The target was an Imm33 domain-containing immunity protein from Neisseriaceae. Its site comprised the N-terminal helix, the residues just beyond it, and a neighbouring helical patch with both nonpolar and charged side chains.

Target sequence: MNAFAQALSSALDRCIATNTVAKQNRPVGFLYREAPVFENDSGWRFFSGDETDEYTDDPDNFSIVSLADIAKTNPETAALLSQPEGSAWELAEDGTFQTVADWQPQD

Starting nanobody (VHH) sequence: QLQLVESGGGLVQAGGSLRLSCTASGSAYVMGWFRQGPGKEREFVASISVLTGGTYYVDSVKGRFTISRDNAKNTLYLQMNSLKSEDTAVYYCAAAVDEDNYGDIHWGKGTRVTVSS

Co-folded model of the target and the binder:
């Protein structure tokens, strides 16, 4: 990889997704943005929305993936990705993402 | 097929400002600016994520240069303030469109910036 590509690639965004999204290719049904916790982390976190609490309690059920790959496979999320930390969105029955009022992240 | 067209270069006195523009004919994941000064290799200046708007700068321009993008016009900007003679260079717009190779880089033809002391 040449030095120009390396310099530009440092701006490539990463995110965390549950493996239902990242590995099973289920559509995103819920997403939120928190403070970055690793290098190139956008802060975005993606869920299919049908995960059990037990599933999401296990860190092995999450993957670090390319934000661009999620946006390609879930194009309706792309317009949301510039929203600030603290944003949370869920897929409504009409196929649009709606802000989730009073949502609080859990540890 | 991606075409990048720069404009906004010119002659400016030290301490002055210029705004560079780059219009893209297609989609990219990351856009940025590189520059090549006299007798020097091309160097990274700044980049912006198309998805999140996140920005990155080389240390020598932090606080003086601002990269931004107008999504509706598919246009990348570089606002250059407090210009110094060492900023004299041909400035190139660059775009990465494919993550598989850390982006095949598409280049504009460049726009010349000359900072006189």
């Amino acid at each position: 990889m040449n030095a120009f590509a390396q310099a530009l690639s440092s701006a490539l965004d990463r995110c965390i997704a549950t493996n239902t999204v990242a590995k099973q290719n289920r559509p995103v049904g819920f997403l939120y943005r928190e403070a970055p916790v690793f290098e190139n982390d956008s802060g975005w976190r993606f869920f299919s929305g049908d995960e059990t609490d037990e599933y999401t309690d296990d860190p092995d059920n999450f993957s670090i993936v390319s934000l661009a790959d999620i946006a390609k496979t879930n194009p309706e999320t792309a317009a949301l990705l510039s929203q600030p930390e603290g944003s949370a969105w869920e897929l409504a029955e009409d196929g649009t993402f709606q802000t989730v009022a009073d949502w609080q992240p859990q540890d | 097929q991606l075409q990048l067209v720069e404009s906004g270069g010119g002659l400016v006195q030290a301490g002055g400002s210029l705004r560079l523009s780059c219009t893209a004919s297609g989609s990219a994941y990351v856009m940025g600016w590189f520059r090549q000064g006299p007798g020097k290799e091309r160097e990274f200046v700044a980049s912006i994520s198309v998805l999140t708007g996140g920005t990155y700068y080389v240390d020598s321009v932090k606080g003086r240069f601002t990269i931004s993008r107008d999504n509706a016009k598919n246009t990348l900007y570089l606002q250059m303030n407090s210009l110094k003679s060492e900023d004299t260079a041909v400035y190139y717009c660059a775009a990465a469109v494919d993550e598989d190779n850390y982006g095949d880089i598409h280049w504009g033809k460049g726009t010349r910036v000359t900072v006189s002391s």

Residues are numbered sequentially along each chain, not by an antibody scheme, and every swap was in the binder. All the structures and rankings here were computed, and none came from an experiment.

The first candidate, S49N+Y102I, ranked lower than the start. Neither design could be placed reliably on the target, so no contacts explained the difference.

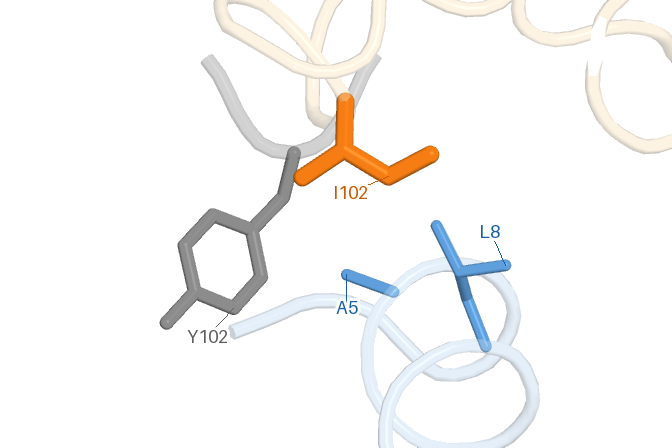
Y102I near target A5 and L8, with the old binder laid onto the new pose, the old side chain gray, the new one orange and target residues blue. These views use one predicted model apiece and draw its polar contacts as dashes; only those that persist from model to model count as bonds in the text.

S49D also ranked lower than the start. It exchanged a small hydroxyl for a negative charge, but the pose remained too uncertain to say what that charge faced.

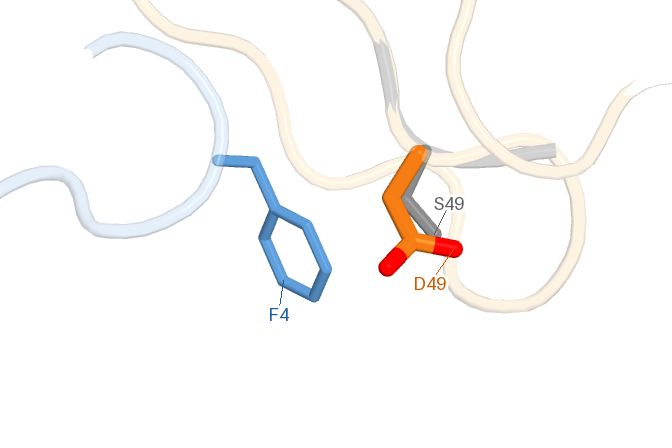
S49D near target F4, with the old binder laid onto the new pose.

With S49V+L51T the ranking again fell, leaving the start as the running best. Both new side chains were beta-branched, but no trustworthy pose showed whether that mattered.

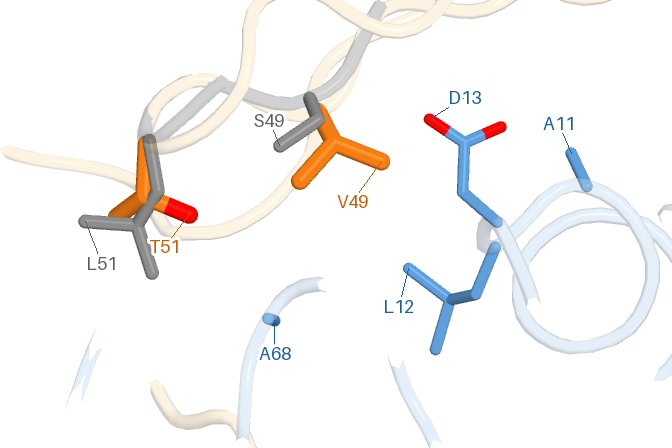
S49V and L51T near target A11, L12, D13 and A68, with the old binder laid onto the new pose.

M31Y+Y102M+I105V ranked higher and became the running best. The nanobody now had a credible pose: its M102 lay against target M1, A5, L8, S9 and L12, its V105 met target A5 and L8, and its Y31 grazed L8. Flexible methionine and compact valine plausibly suited this largely nonpolar helix face, although this comparison could not divide the credit.

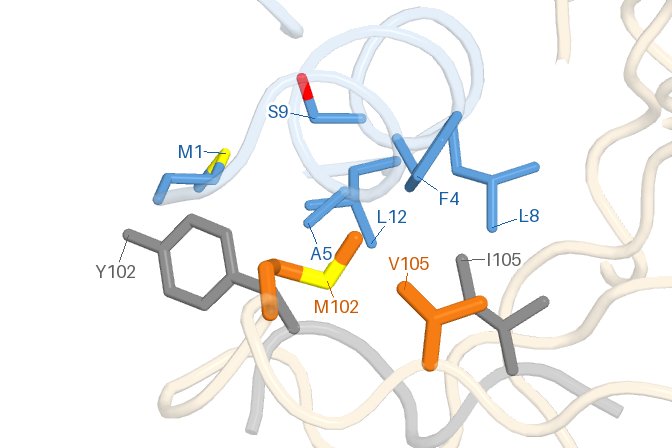
Y102M and I105V with target M1, F4, A5, L8, S9 and L12.

The reversal M102Y ranked lower than the running best. Tyrosine still reached target M1, A5, S9 and L12, but missed L8. This isolated a preference for methionine, perhaps because its chain followed the helix surface better than a rigid ring.

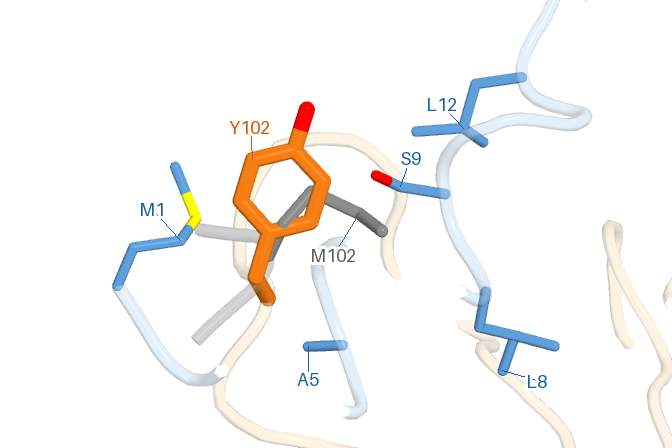
M102Y with target M1, A5, L8, S9 and L12.

V105Y ranked far lower. Valine had sat against target A5 and L8, whereas tyrosine left the pose uncertain. The likeliest reading was that a large ring did not fit so close to the helix.

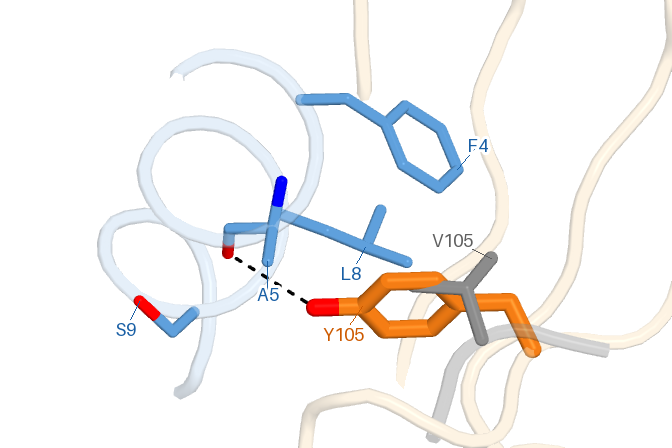
V105Y with target F4, A5, L8 and S9.

V105L came out about level, so valine stayed. Leucine kept the contacts with target A5 and L8 and added F4. The position apparently tolerated a somewhat larger aliphatic group without benefiting from the extra contact.

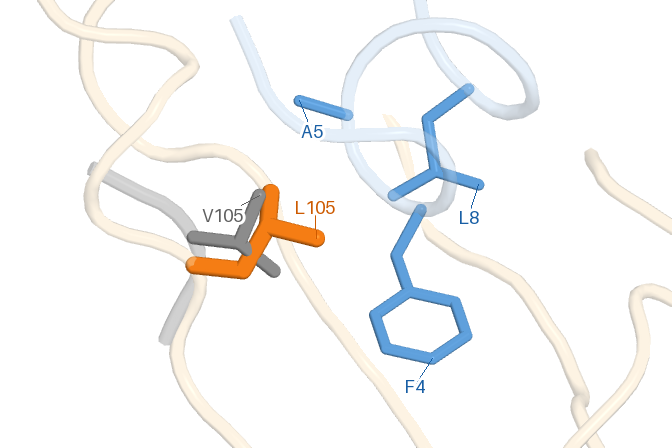
V105L with target F4, A5 and L8.

V30A+M102Y+V105I ranked lower, and its placement was unreliable. Binder V30 had rested on target L8, A11 and L12, which alanine would be expected to cover less fully. However, the other swaps also altered side chains on the helix, and M102Y had already been unfavourable alone, so alanine could not be singled out.

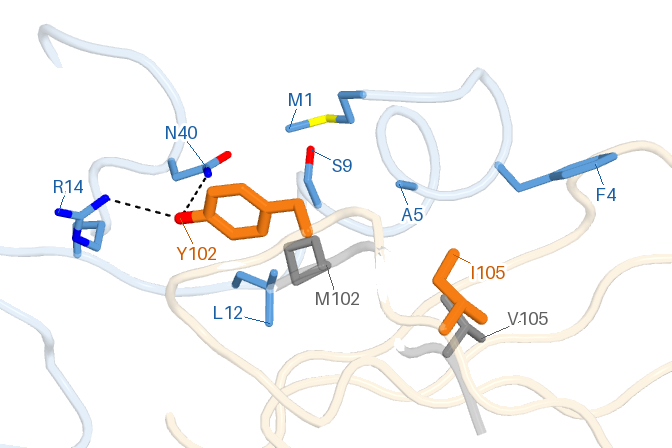
M102Y and V105I with target M1, F4, A5, S9, L12, R14 and N40.

V30I+L51T+E99V fell far below the running best, with no dependable pose. Besides enlarging binder V30, it replaced L51, which had nestled among target L67, A68, A71 and L81, and E99, which had touched target L12 and hydrogen-bonded to S66. Crowding by isoleucine, poorer nonpolar coverage by threonine or loss of the hydrogen bond could each have contributed.

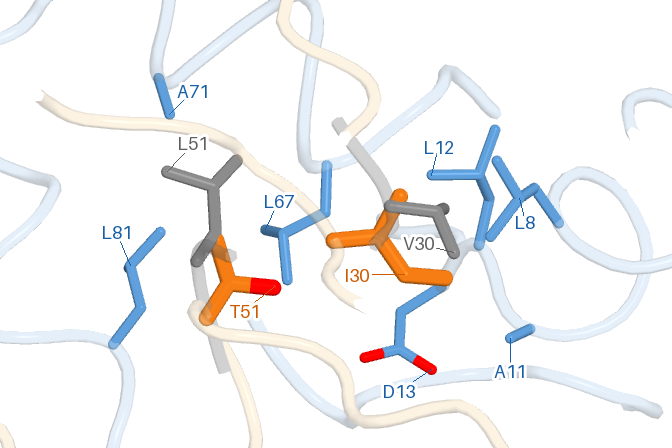
V30I and L51T with target L8, A11, L12, D13, L67, A71 and L81.

V30F alone ranked far lower. Valine's fit against target L8, A11 and L12 gave way to an uncertain pose. Since phenylalanine is also hydrophobic, size or shape was the probable problem.

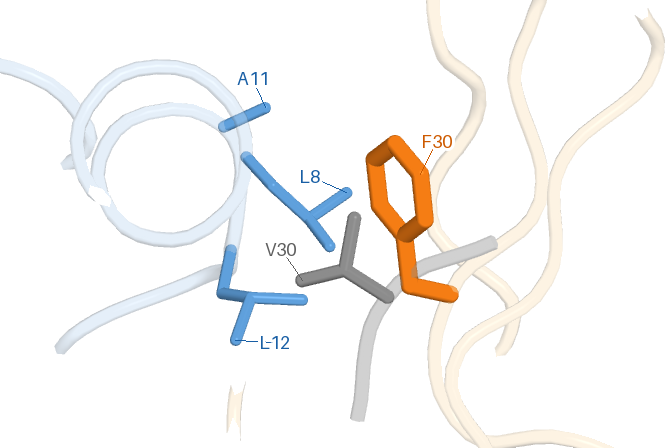
V30F with target L8, A11 and L12.

Y56P+A95D+V105P ranked lower and could not be placed with confidence. Binder Y56 had covered target S10 and A11, binder A95 had brushed target L8, and binder V105 had met target A5 and L8. The prolines may have distorted the backbone, and aspartate may have brought charge into nonpolar surroundings, but these effects were not separated.

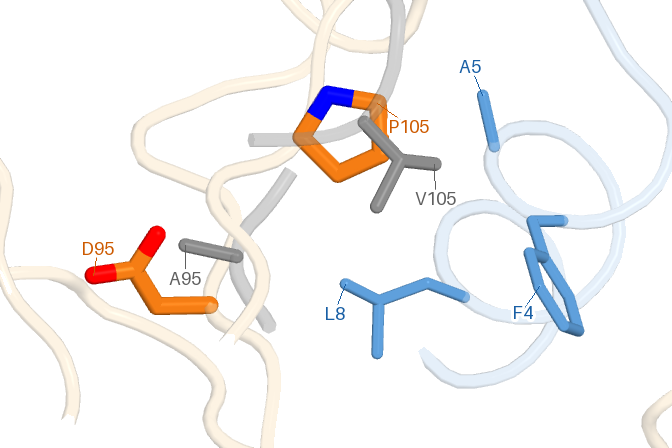
A95D and V105P with target F4, A5 and L8.

S49N, now by itself, ranked far lower. Serine had touched target A11 while hydrogen-bonding to D13; asparagine gave no reliable pose. An amide can also donate hydrogen bonds, so the result suggested a tight space suited to serine's short reach.

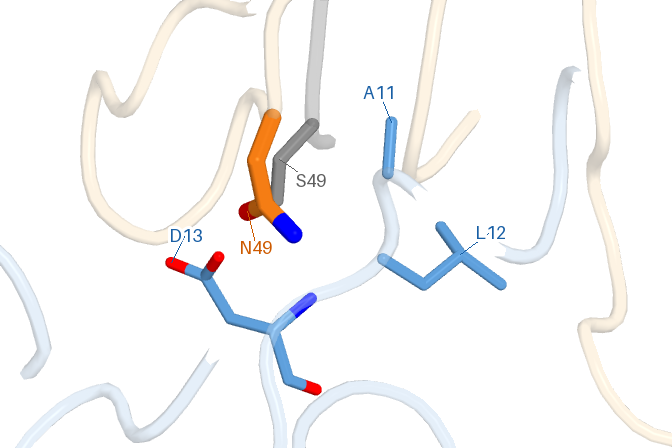
S49N with target A11, L12 and D13.

Y31F left the ranking essentially unchanged and was not kept. Tyrosine had only grazed target L8, phenylalanine made no consistent contact, and binder L51 lost touch with target A71. The tyrosine hydroxyl seemed to matter little.

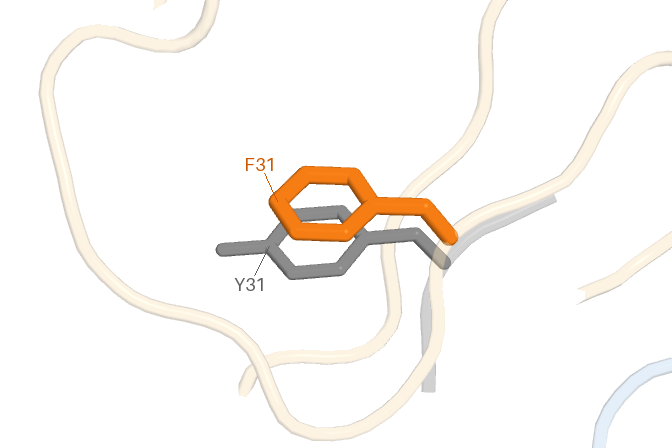
Y31F, with no target residue close enough to be drawn.

A96L ranked higher and was carried forward. Where alanine had hardly reached target L8, leucine lay against A5, L8 and L12. Binder V105 also gained target F4, while binder M102 gave up target L8. The longer nonpolar side chain probably filled spare room along the helix.

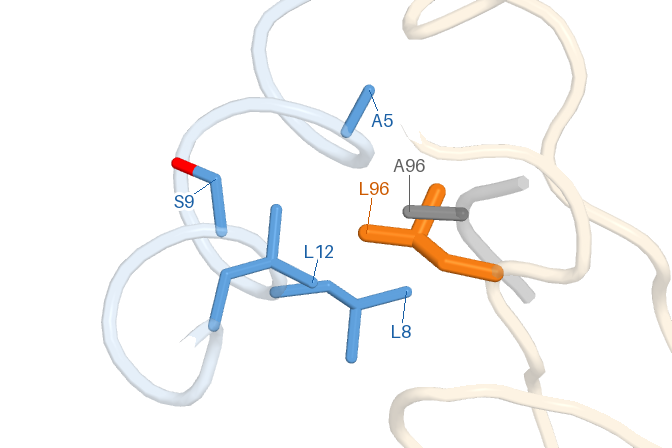
A96L with target A5, L8, S9 and L12.

Against this running best, Y31G+G32R ranked far lower. Both original residues had only skimmed target L8, yet the pose became uncertain. Arginine may have forced bulk and charge into a glycine-sized space, or removing the ring may have loosened the binder's own structure.

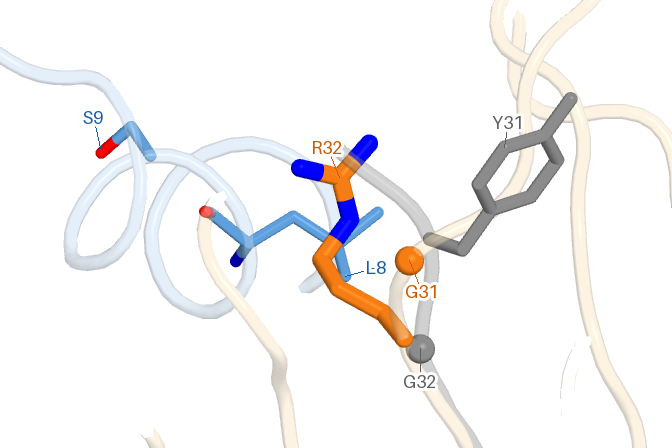
Y31G and G32R near target L8 and S9, with the variant laid onto the earlier design's pose.

L51F+Y56W+E99D ranked lower. Binder F51 kept target A68, A71 and L81 but lost L67, and binder W56 kept target A11 but lost S10. The shorter D99 made no lasting contact, giving up target L12 and the hydrogen bond to S66, though also escaping the like charge of target D69. Preserving each side chain's chemical class was apparently not enough.

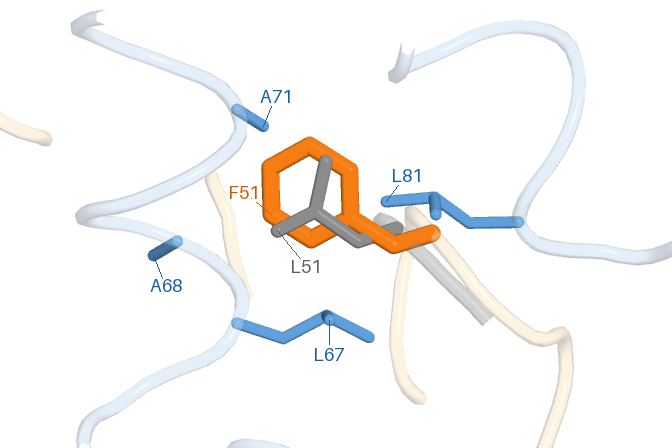
L51F with target L67, A68, A71 and L81.

Y29D+Y31M ranked higher and became the running best. Binder Y29 had leaned on target A68 and hydrogen-bonded to K72; D29 instead formed a salt bridge with that lysine, as did binder D98. The restored M31, like tyrosine, scarcely touched target L8, making charge pairing the likelier explanation, though it was not isolated. Elsewhere, binder M102 picked up target A5, binder L96 lost target A5 and L8, and binder D100 approached the like-charged target D69.

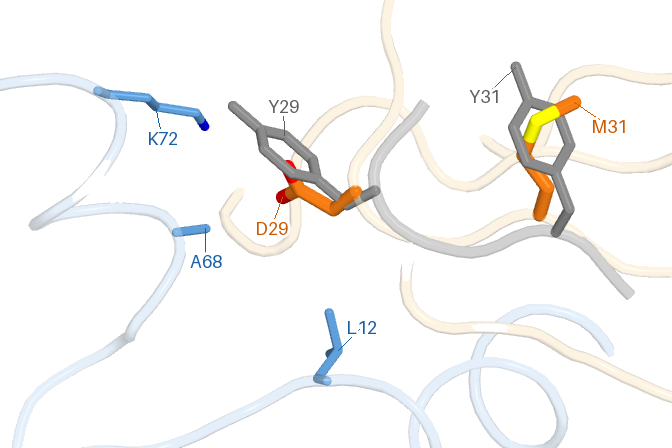
Y29D and Y31M with target L12, A68 and K72.

L51E+M102Y ranked far lower and adopted a different pose. Glutamate held no steady contact where leucine had covered target L67, A68, A71 and L81, and binder residue 102 moved from target M1, A5 and L12 to S10 and L81. The cost of burying a charge in that nonpolar patch could explain the shift, although M102Y probably shared the blame.

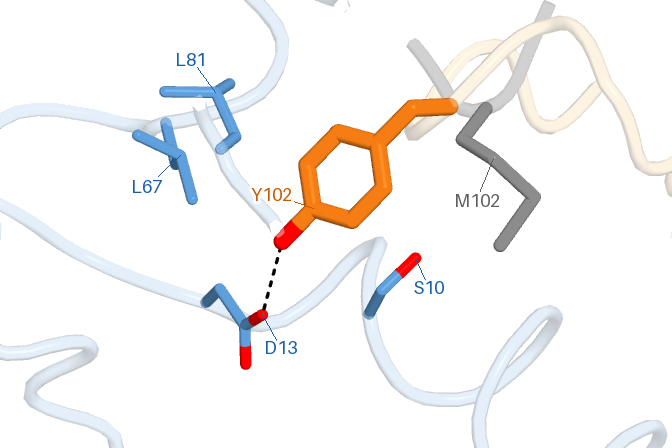
M102Y near target S10, D13, L67 and L81, with the old binder laid onto the new pose.

The best design overall was the Y29D+Y31M candidate, which differed from the start by Y29D+A96L+Y102M+I105V, position 31 having returned to methionine. It ranked far higher than the start, and its interface was predicted with moderate confidence.

Final sequence: QLQLVESGGGLVQAGGSLRLSCTASGSADVMGWFRQGPGKEREFVASISVLTGGTYYVDSVKGRFTISRDNAKNTLYLQMNSLKSEDTAVYYCAALVDEDNMGDVHWGKGTRVTVSS

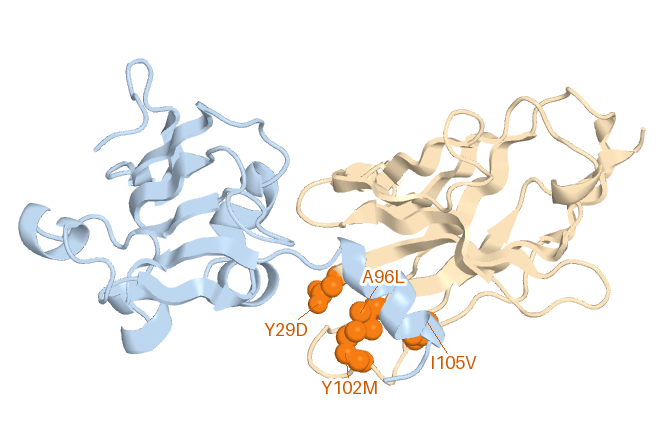
The whole final complex, with the target pale blue, the binder pale orange and the side chains that differ from the start as orange spheres.

Taken together, the predictions favoured a binder that covered the target's N-terminal helix with well-sized, nonaromatic hydrophobic side chains: valine at 30, leucine at 96, methionine at 102, and valine or leucine at 105. Binder F34, R42, F44 and W107, never varied, completed the surface around target F4, A7 and L8. Leucine at 51 suited the neighbouring patch of target L67, A68, A71 and L81.

Around that core, the predictions favoured polar groups of matching reach and charge. Binder S49 and T52 hydrogen-bonded to target D13, and binder Y56 to the backbone of target S10. Binder E99 reached target R14 and S66, while binder D29 and D98 paired with target K72. The clearest things to avoid were aromatic rings at 30, 102 or 105 and replacement of the small serine at 49. On the weaker evidence of combined swaps, the predictions also disfavoured polar or aromatic residues at 51, a shorter side chain at 99, charge at 32 or 95, and proline at 56 or 105.